This binder target is an OmpA family protein from Acinetobacter baumannii, or possibly a single domain of it. The binder is a nanobody of 115 residues.

Target sequence: MPGSITFDTNKSNIKDQYKPEIAKVAEKLSEYPNATARIEGHTDNTGPRKLNERLSLARANSVKSALVNEYNVDASRLSTQGFAWDQPIADNKTKEGRAMNRRVFATITGSRTVVVQPGQEAAAPAAAQ

Starting binder sequence: QVQLQESGGGLVQPGGSLRLSCAASGSTSSTYITGWYRQPPGKQREWVATITKLGNKIYADSVKGRFAISRDNAKNTVYLQMNDLKPEDTAVYYCNAYNGSLSSWGQGTQVTVSS

Co-folded model of the target and the binder:
Amino acid sequence: MPGSITFDTNKSNIKDQYKPEIAKVAEKLSEYPNATARIEGHTDNTGPRKLNERLSLARANSVKSALVNEYNVDASRLSTQGFAWDQPIADNKTKEGRAMNRRVFATITGSRTVVVQPGQEAAAPAAAQ
Amino acid sequence: QVQLQESGGGLVQPGGSLRLSCAASGSTSSTYITGWYRQPPGKQREWVATITKLGNKIYADSVKGRFAISRDNAKNTVYLQMNDLKPEDTAVYYCNAYNGSLSSWGQGTQVTVSS
């Protein structure tokens, strides 16, 4: 799956910088009418467990809401699940690792297989400093 | 791979308007998602607006109501109409085309909003 959407601590709003990633998911679902997406929310390991259960689900639901409301994706094609801190992808002992763990990603099934390396976009020209 | 060329930048006073163009060659504009990004002086590049293959349009909160993205398939060009420009809109503006696998970037066009 192409890149994760990350969140600030205790936040579930989608930052503007990640809205193009939502558009990419919507486009894939449009290209493959039978495809479905599983949207998974996650937290770092700080704070109360029950808060993180709700927060991880809220993050996944924010992405689903954007797909439904802004791209008219049929809600029946989308599922959401929150995992709290149970599936870290980086070291929770570091600030950088916790930031990576505060994330949502979508797994699209039923689409044509495409071999894409995450982060392999062409580099933007450097802006003058 | 698609090649992109931005144009339409310049110096404008606050409250003014500019229209940026992103002309594509090598592929039609309707076969990719086109986005506008900007890099203000001394800051990281930020997303501004996107038009999808199906024509859906989305905007960053800071530009909603002032900017409008559009596509002219006959001219193979995506536009960004920028109205009510403010000094904080000063940046190099880039267009980006995403074909489902890879992105291509233009070289950028400078927009300066100053009195």

Residues are numbered sequentially along each chain. Proteins of this family typically help anchor the bacterial outer membrane to the cell wall.

The site is mostly helical. Along the target's helices run D16, K19, P20, E21, A23, K24, A26, E27, K28, S30 and E31, with E70 and Y71 close by and Y32 and N72 in loops. It is a surface of alternating charge, with lysines and glutamates side by side and small greasy patches between them.

In the starting design, I33 in CDR1 packs on the target's K24 and E27. In CDR2, K53 pairs with E27 and E31, N56 packs on Y71, and I58 packs on K19 and Y71. In CDR3, Y98 packs on K24. From the framework, W47 covers D16, K19 and P20, D61 pairs with K19, and a few residues touch the stretch from A122 to A127.

Nothing here is measured: the structures are models, and each verdict on binding is computed from how a structure prediction model rated the interface.

### Trial 1: position 56

Q: I'd be much obliged if you could tell me whether N56Y, in CDR2, improves the predicted affinity of this binder for the target.

A: No, predicted affinity drops, and by a large margin, so the starting design remains the best so far. N56 packs on the target's Y71. With tyrosine there, the model finds no placement it trusts, so there are no new contacts to read and the cause stays open.

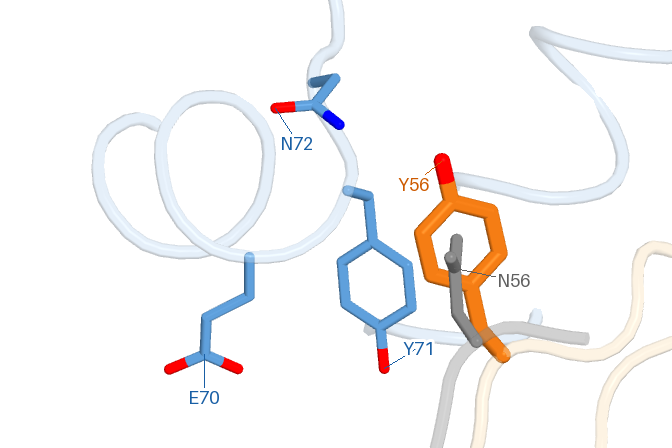
N56Y, with the old side chain in gray, the new one in orange and the target's E70, Y71 and N72 in blue. Throughout, dashed lines are the polar contacts of just the one model drawn; a bond that most other predictions lack is treated as absent in the text.

### Trial 2: positions 58 and 98

Q: Does the I58F/Y98L variant retain less predicted affinity for the target than the best design so far?

A: Yes, it is expected to retain far less, and neither edit is kept. I58, in CDR2, packs on the target's K19 and Y71, while Y98, in CDR3, packs on K24. The variant has no reliable pose. Two edits arrive together, so this result alone cannot say which one does the harm.

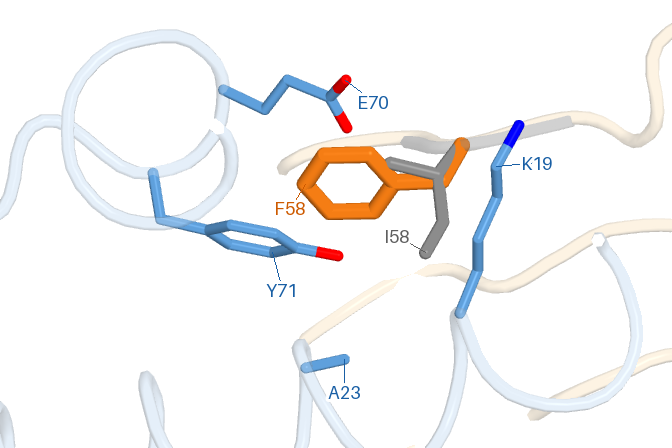
I58F laid onto the earlier design's pose, with the target's K19, A23, E70 and Y71.

### Trial 3: positions 33 and 56

Q: Tell me whether I33L/N56Y affects how the binder is predicted to bind the target.

A: It doesn't appear to: the prediction is about level, and the starting design stays the best so far. L33 packs on the target's A23 and K24, where I33 packs on K24 and E27. Y56 keeps the packing on Y71 and adds a hydrogen bond to its backbone. The pose shifts too: the binder's Y32 gains a hydrogen bond to E31 and T52 packs on E27, but K53 loses its contacts with E27. Perhaps the gains and losses cancel.

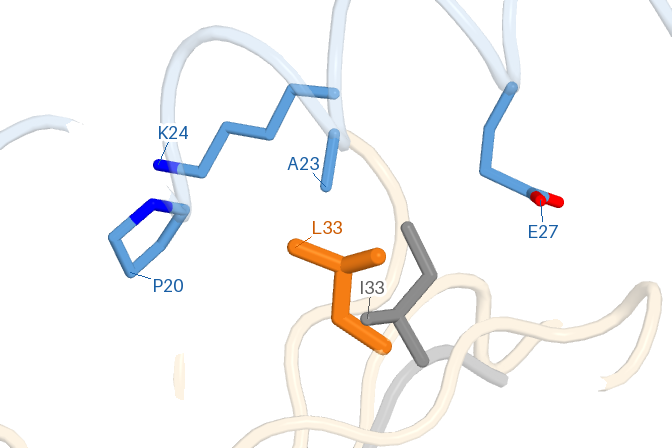
I33L, with the target's P20, A23, K24 and E27.

### Trial 4: position 58

Q: Evaluate the effect of I58F, now alone, on the predicted affinity of the binder for the target.

A: Predicted affinity decreases greatly, and isoleucine stays. This clarifies the earlier pair, since F58 is enough by itself to cost the model its confident pose. I58 packs on the target's K19 and Y71, and the larger phenylalanine ring may simply not fit there.

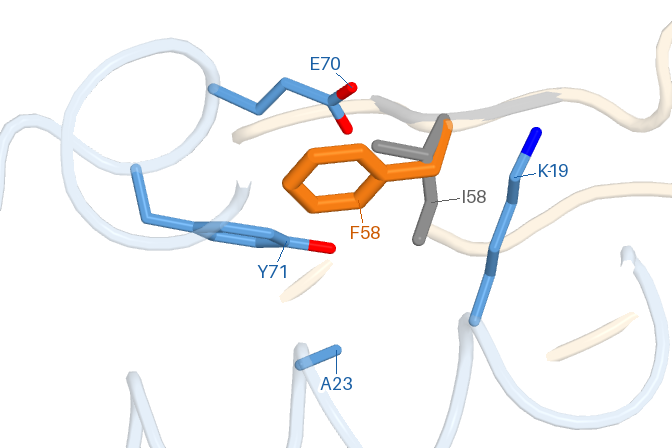
I58F laid onto the earlier design's pose, with the target's K19, A23, E70 and Y71.

### Trial 5: positions 58 and 103

Q: I'd be much obliged if you could tell me whether I58S/S103I improves the predicted affinity of this binder for the target.

A: No, predicted affinity drops steeply, and the starting design is still the best so far. S103, in CDR3, only grazes the target's A122, whereas I58 packs on K19 and Y71. Serine is smaller and more polar than isoleucine, so it probably gives up greasy contact. Still, the pose is unreliable and the edits are not separated.

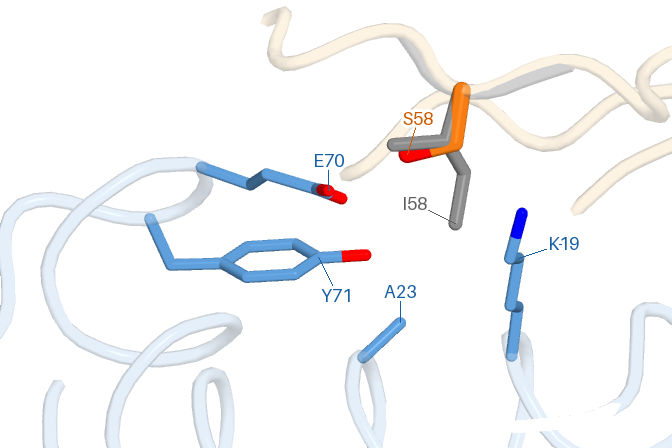
I58S laid onto the earlier design's pose, with the target's K19, A23, E70 and Y71.

### Trial 6: positions 54 and 100

Q: Does the L54R/G100D variant retain less predicted affinity for the target than the best design so far?

A: No, it is predicted to hold far more, and both edits are carried forward. L54, in CDR2, makes only slight contact with the target's E27 and S30; R54 packs on both and hydrogen-bonds to S30. G100, in CDR3, is just within reach of K28; D100 forms a salt bridge with it, despite lying near the like-charged E31. The likely reason is charge: each new side chain meets an opposite partner. The two edits share the credit.

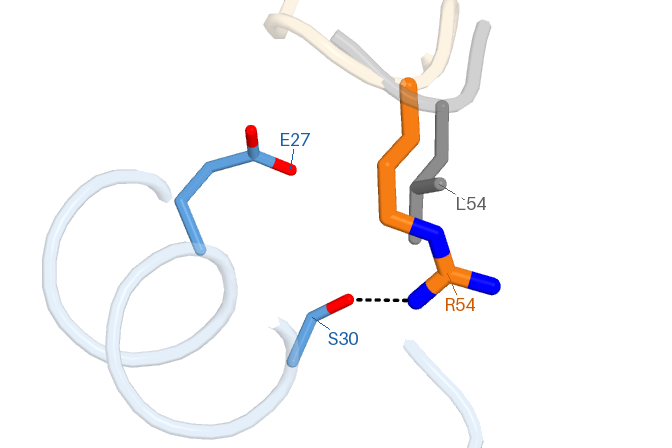
L54R, with the target's E27 and S30.

### Trial 7: positions 52 and 98

Q: Tell me whether T52S/Y98F affects how the binder is predicted to bind the target.

A: It seems to: predicted binding weakens greatly, and neither edit is kept. T52, in CDR2, packs on the target's E27, and Y98 packs on K24. Both edits look mild on paper, yet confidence in the pose is lost. The contacts do not explain why.

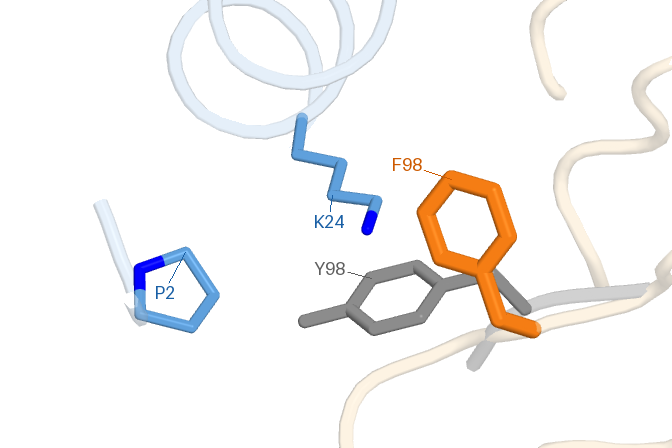
Y98F laid onto the earlier design's pose, with the target's P2 and K24.

### Trial 8: position 56

Q: Evaluate the effect of N56Y, this time alongside R54 and D100, on the predicted affinity of the binder for the target.

A: Predicted affinity increases clearly, and Y56 is carried forward. N56 packs on the target's Y71. Y56 does the same, and adds hydrogen bonds to the backbone of Y71 and to N72. Tyrosine is both aromatic and polar, which probably suits this spot. The same edit fails in the starting design, so its value seems to depend on its surroundings.

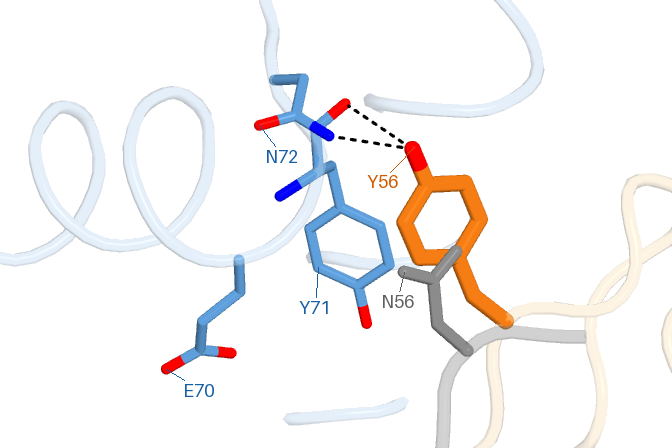
N56Y, with the target's E70, Y71 and N72.

### Trial 9: positions 33 and 50

Q: I'd be much obliged if you could tell me whether I33L/T50Q improves the predicted affinity of this binder for the target.

A: No, predicted affinity drops a long way, and the best design so far is unchanged. I33 packs on the target's K24 and E27, while T50, in CDR2, lies at the edge of P20. The variant cannot be placed with confidence. Glutamine is bulkier than threonine and might crowd the site, but no variant tests it alone.

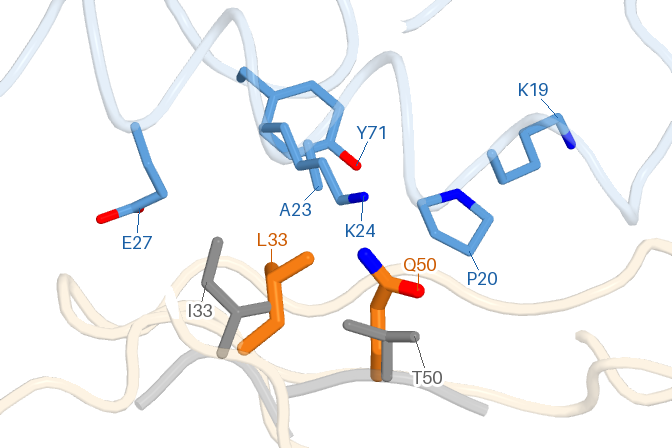
I33L/T50Q, with the target's K19, P20, A23, K24, E27 and Y71.

### Trial 10: positions 54 and 101

Q: Does the R54N/S101I variant retain less predicted affinity for the target than the best design so far?

A: Yes, the model expects it to retain far less, so R54 and S101 stay. R54 has a salt bridge with the target's E27 and a hydrogen bond to S30, while S101, in CDR3, has no steady contact. Asparagine carries no charge, so it cannot replace that salt bridge, a plausible part of the loss. I101 may contribute as well.

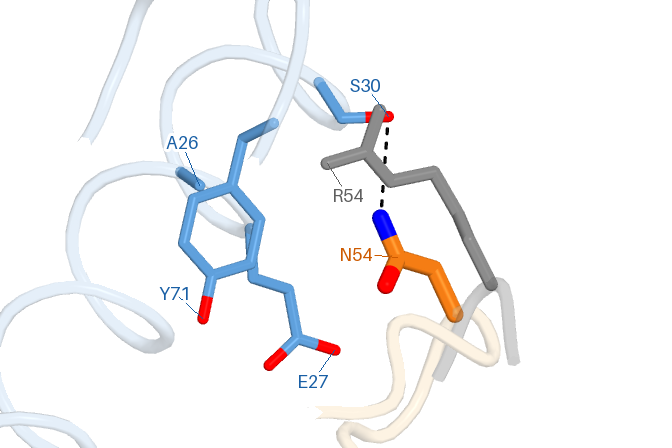
R54N, with the target's A26, E27, S30 and Y71.

### Trial 11: positions 98 and 101

Q: Tell me whether Y98A/S101F affects how the binder is predicted to bind the target.

A: It seems to: predicted binding weakens severely, and both edits are dropped. Y98 packs on the target's K24, and alanine offers far less surface for that. S101 touches nothing steadily, so F101 puts a large greasy ring where there was no partner. Either could be to blame, as the pose is not dependable.

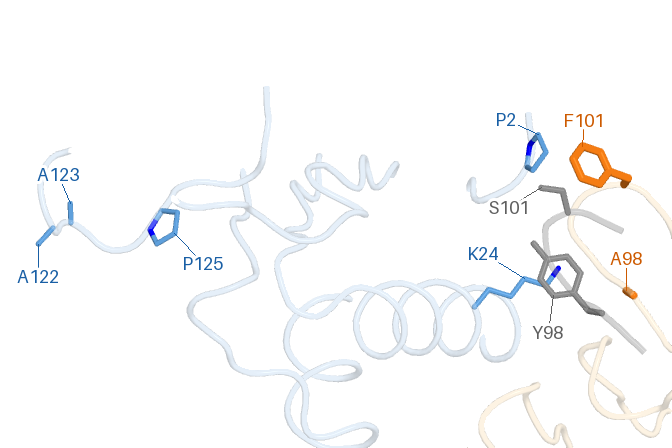
Y98A/S101F, with the target's P2, K24, A122, A123 and P125.

### Trial 12: positions 56 and 98

Q: Evaluate the effect of Y56R/Y98F on the predicted affinity of the binder for the target.

A: Predicted affinity decreases, plainly though not drastically, and both tyrosines stay. R56 still packs on the target's Y71 but swaps its hydrogen bonds to Y71's backbone and N72 for one to the backbone of E70. F98 goes on packing against K24. Elsewhere, R54 loses its backbone hydrogen bond to E27. Fewer polar contacts may account for the drop.

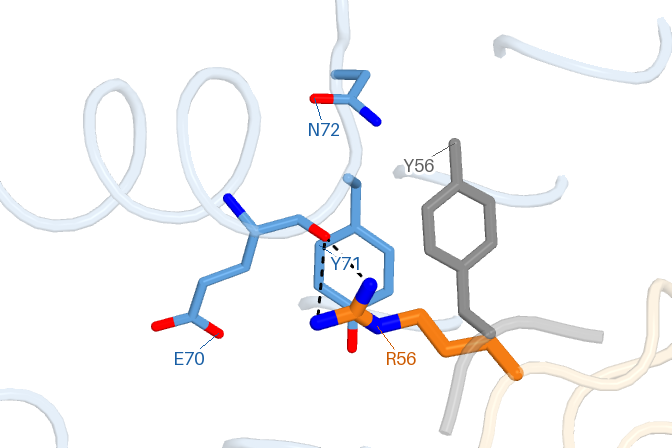
Y56R, with the target's E70, Y71 and N72.

### Trial 13: positions 33 and 98

Q: I'd be much obliged if you could tell me whether I33L/Y98D improves the predicted affinity of this binder for the target.

A: Yes, predicted affinity improves clearly, and both edits are carried forward. L33 packs on the target's P20, A23 and K24, where I33 has K24 and E27. D98 still packs on K24 and now forms a salt bridge with it, at the price of lying near the like-charged E21. The binder's Y32 also gains packing on K24, E27 and K28, though K53 stops packing on E27. Opposite charge at K24 is a likely help, but the edits are not separated.

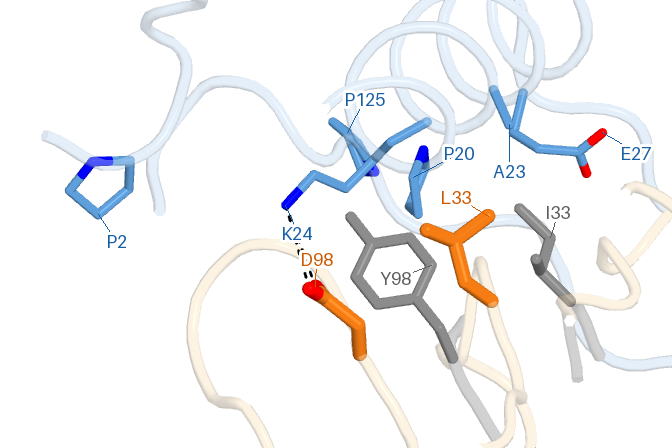
I33L/Y98D, with the target's P2, P20, A23, K24, E27 and P125.

### Trial 14: position 32

Q: Does the Y32N variant, edited in CDR1, retain less predicted affinity for the target than the best design so far?

A: Yes, far less is predicted to remain, and the binder keeps Y32. That tyrosine packs on the target's K24, E27, K28 and E31 and hydrogen-bonds to E31. N32 merely brushes E27, probably because it is smaller and lacks the ring. The pose shifts, and D100 no longer packs on K28. I58 regains Y71, which does not make up for it.

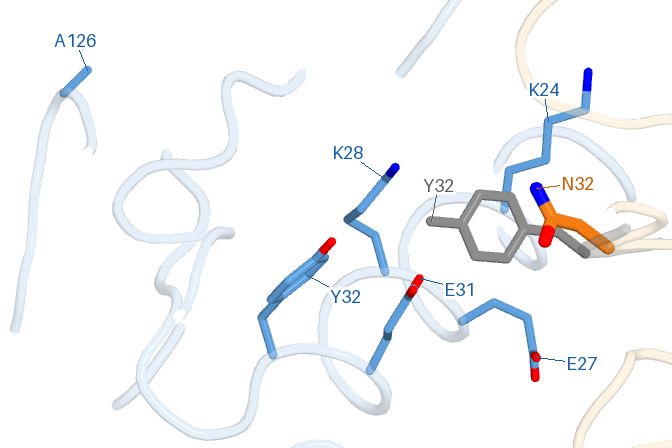
Y32N in the binder, with the target's K24, E27, K28, E31, Y32 and A126.

### Trial 15: position 56

Q: Tell me whether Y56K affects how the binder is predicted to bind the target.

A: It doesn't appear to: the prediction is about the same, and Y56 is retained. Y56 packs on the target's Y71 and hydrogen-bonds to its backbone. K56 keeps the packing and hydrogen-bonds to the backbone of E70 instead. One polar contact seems to stand in for the other.

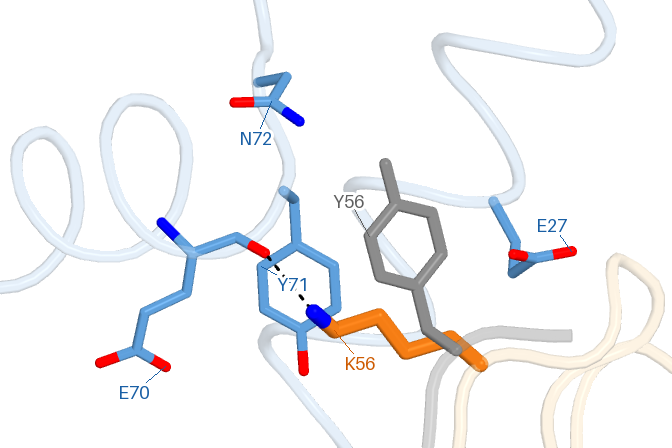
Y56K, with the target's E27, E70, Y71 and N72.

### Trial 16: positions 32 and 33

Q: Evaluate the effect of Y32I/L33I on the predicted affinity of the binder for the target.

A: Predicted affinity decreases sharply, and Y32 and L33 stay. I32 keeps only the packing on the target's K24, losing E27, K28 and E31. I33 holds P20 and K24 but gives up A23. R54 also loses its hydrogen bond to the backbone of A26. Isoleucine has no ring and no polar group, so I32 is a likely weak point, though the edits come as a pair.

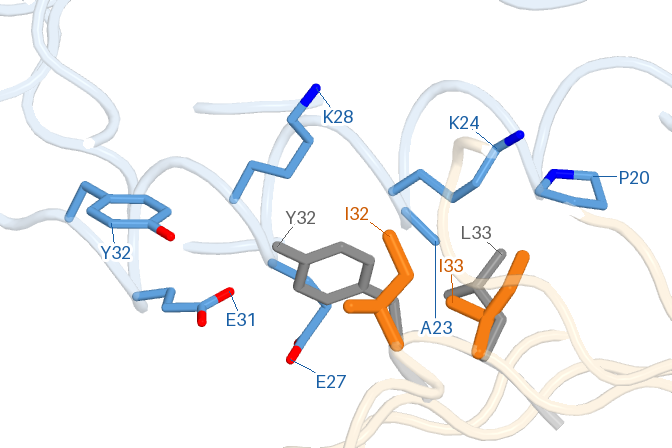
Y32I/L33I in the binder, with the target's P20, A23, K24, E27, K28, E31 and Y32.

### Trial 17: position 33

Q: I'd be much obliged if you could tell me whether L33W improves the predicted affinity of this binder for the target.

A: No, predicted affinity drops heavily, and leucine stays. Locally W33 looks richer: it keeps the target's P20, A23 and K24 and adds packing and a hydrogen bond to E27. But the pose shifts, and the neighboring Y32 loses its packing on K24, E27 and K28. Tryptophan's bulk may be what displaces it.

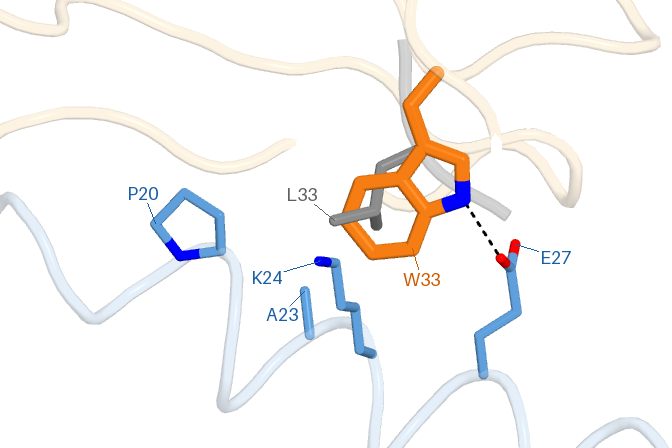
L33W, with the target's P20, A23, K24 and E27.

### Trial 18: positions 52 and 54

Q: Does the T52I/R54G variant retain less predicted affinity for the target than the best design so far?

A: Yes, it is predicted to retain far less, and neither edit is kept. T52 packs on and hydrogen-bonds to the target's E27. R54 forms a salt bridge with E27, packs on S30 and hydrogen-bonds to the backbone of A26. Isoleucine's side chain cannot hydrogen-bond and glycine has no side chain to offer, so lost polar contact is a fair guess. The pose is too uncertain to confirm it.

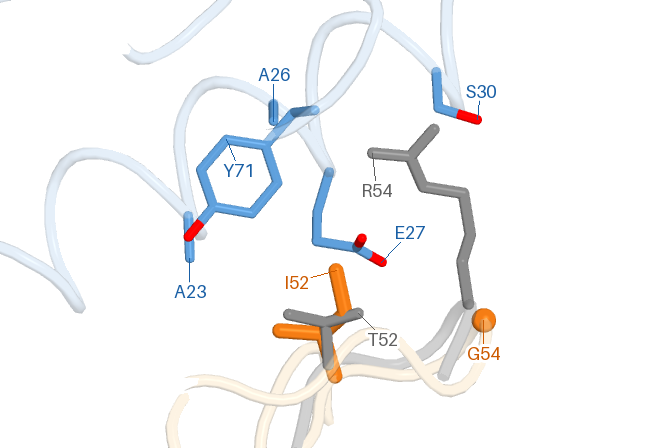
T52I/R54G laid onto the earlier design's pose, with the target's A23, A26, E27, S30 and Y71.

### What this target wants from a binder

The overall best design carries I33L, L54R, N56Y, Y98D and G100D, and is predicted to bind far better than the start.

Final binder sequence: QVQLQESGGGLVQPGGSLRLSCAASGSTSSTYLTGWYRQPPGKQREWVATITKRGYKIYADSVKGRFAISRDNAKNTVYLQMNDLKPEDTAVYYCNADNDSLSSWGQGTQVTVSS

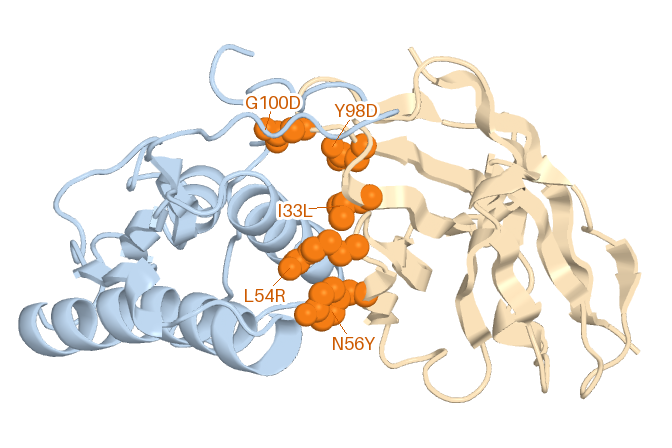
The whole final complex, target in pale blue and binder in pale orange, with the side chains that differ from the start as orange spheres.

The predictions favor matching the target's charges one by one. Position 54 wants a long, positive side chain for E27 and S30: arginine arrives in a much better variant, and both variants that remove it fare far worse, though always with a second edit. Positions 98 and 100 appear to favor aspartate, facing K24 and K28, again with shared credit.

Position 32 wants tyrosine, whose ring and hydrogen bond serve the stretch from K24 to E31; asparagine alone is costly. Position 33 favors a medium greasy side chain against P20, A23 and K24. Leucine's own contribution is never isolated, but tryptophan is clearly too much. Position 58 favors isoleucine, with phenylalanine one to avoid. Position 56 wants something that packs on Y71 and also hydrogen-bonds nearby: tyrosine and lysine are predicted to do about equally well, but tyrosine helps only once its surroundings suit it. Threonine at position 52 is best left alone, since both variants that change it fail, each with another edit alongside.

The broader lesson is to judge a side chain by what it does to its neighbors as well as by the contacts it gains.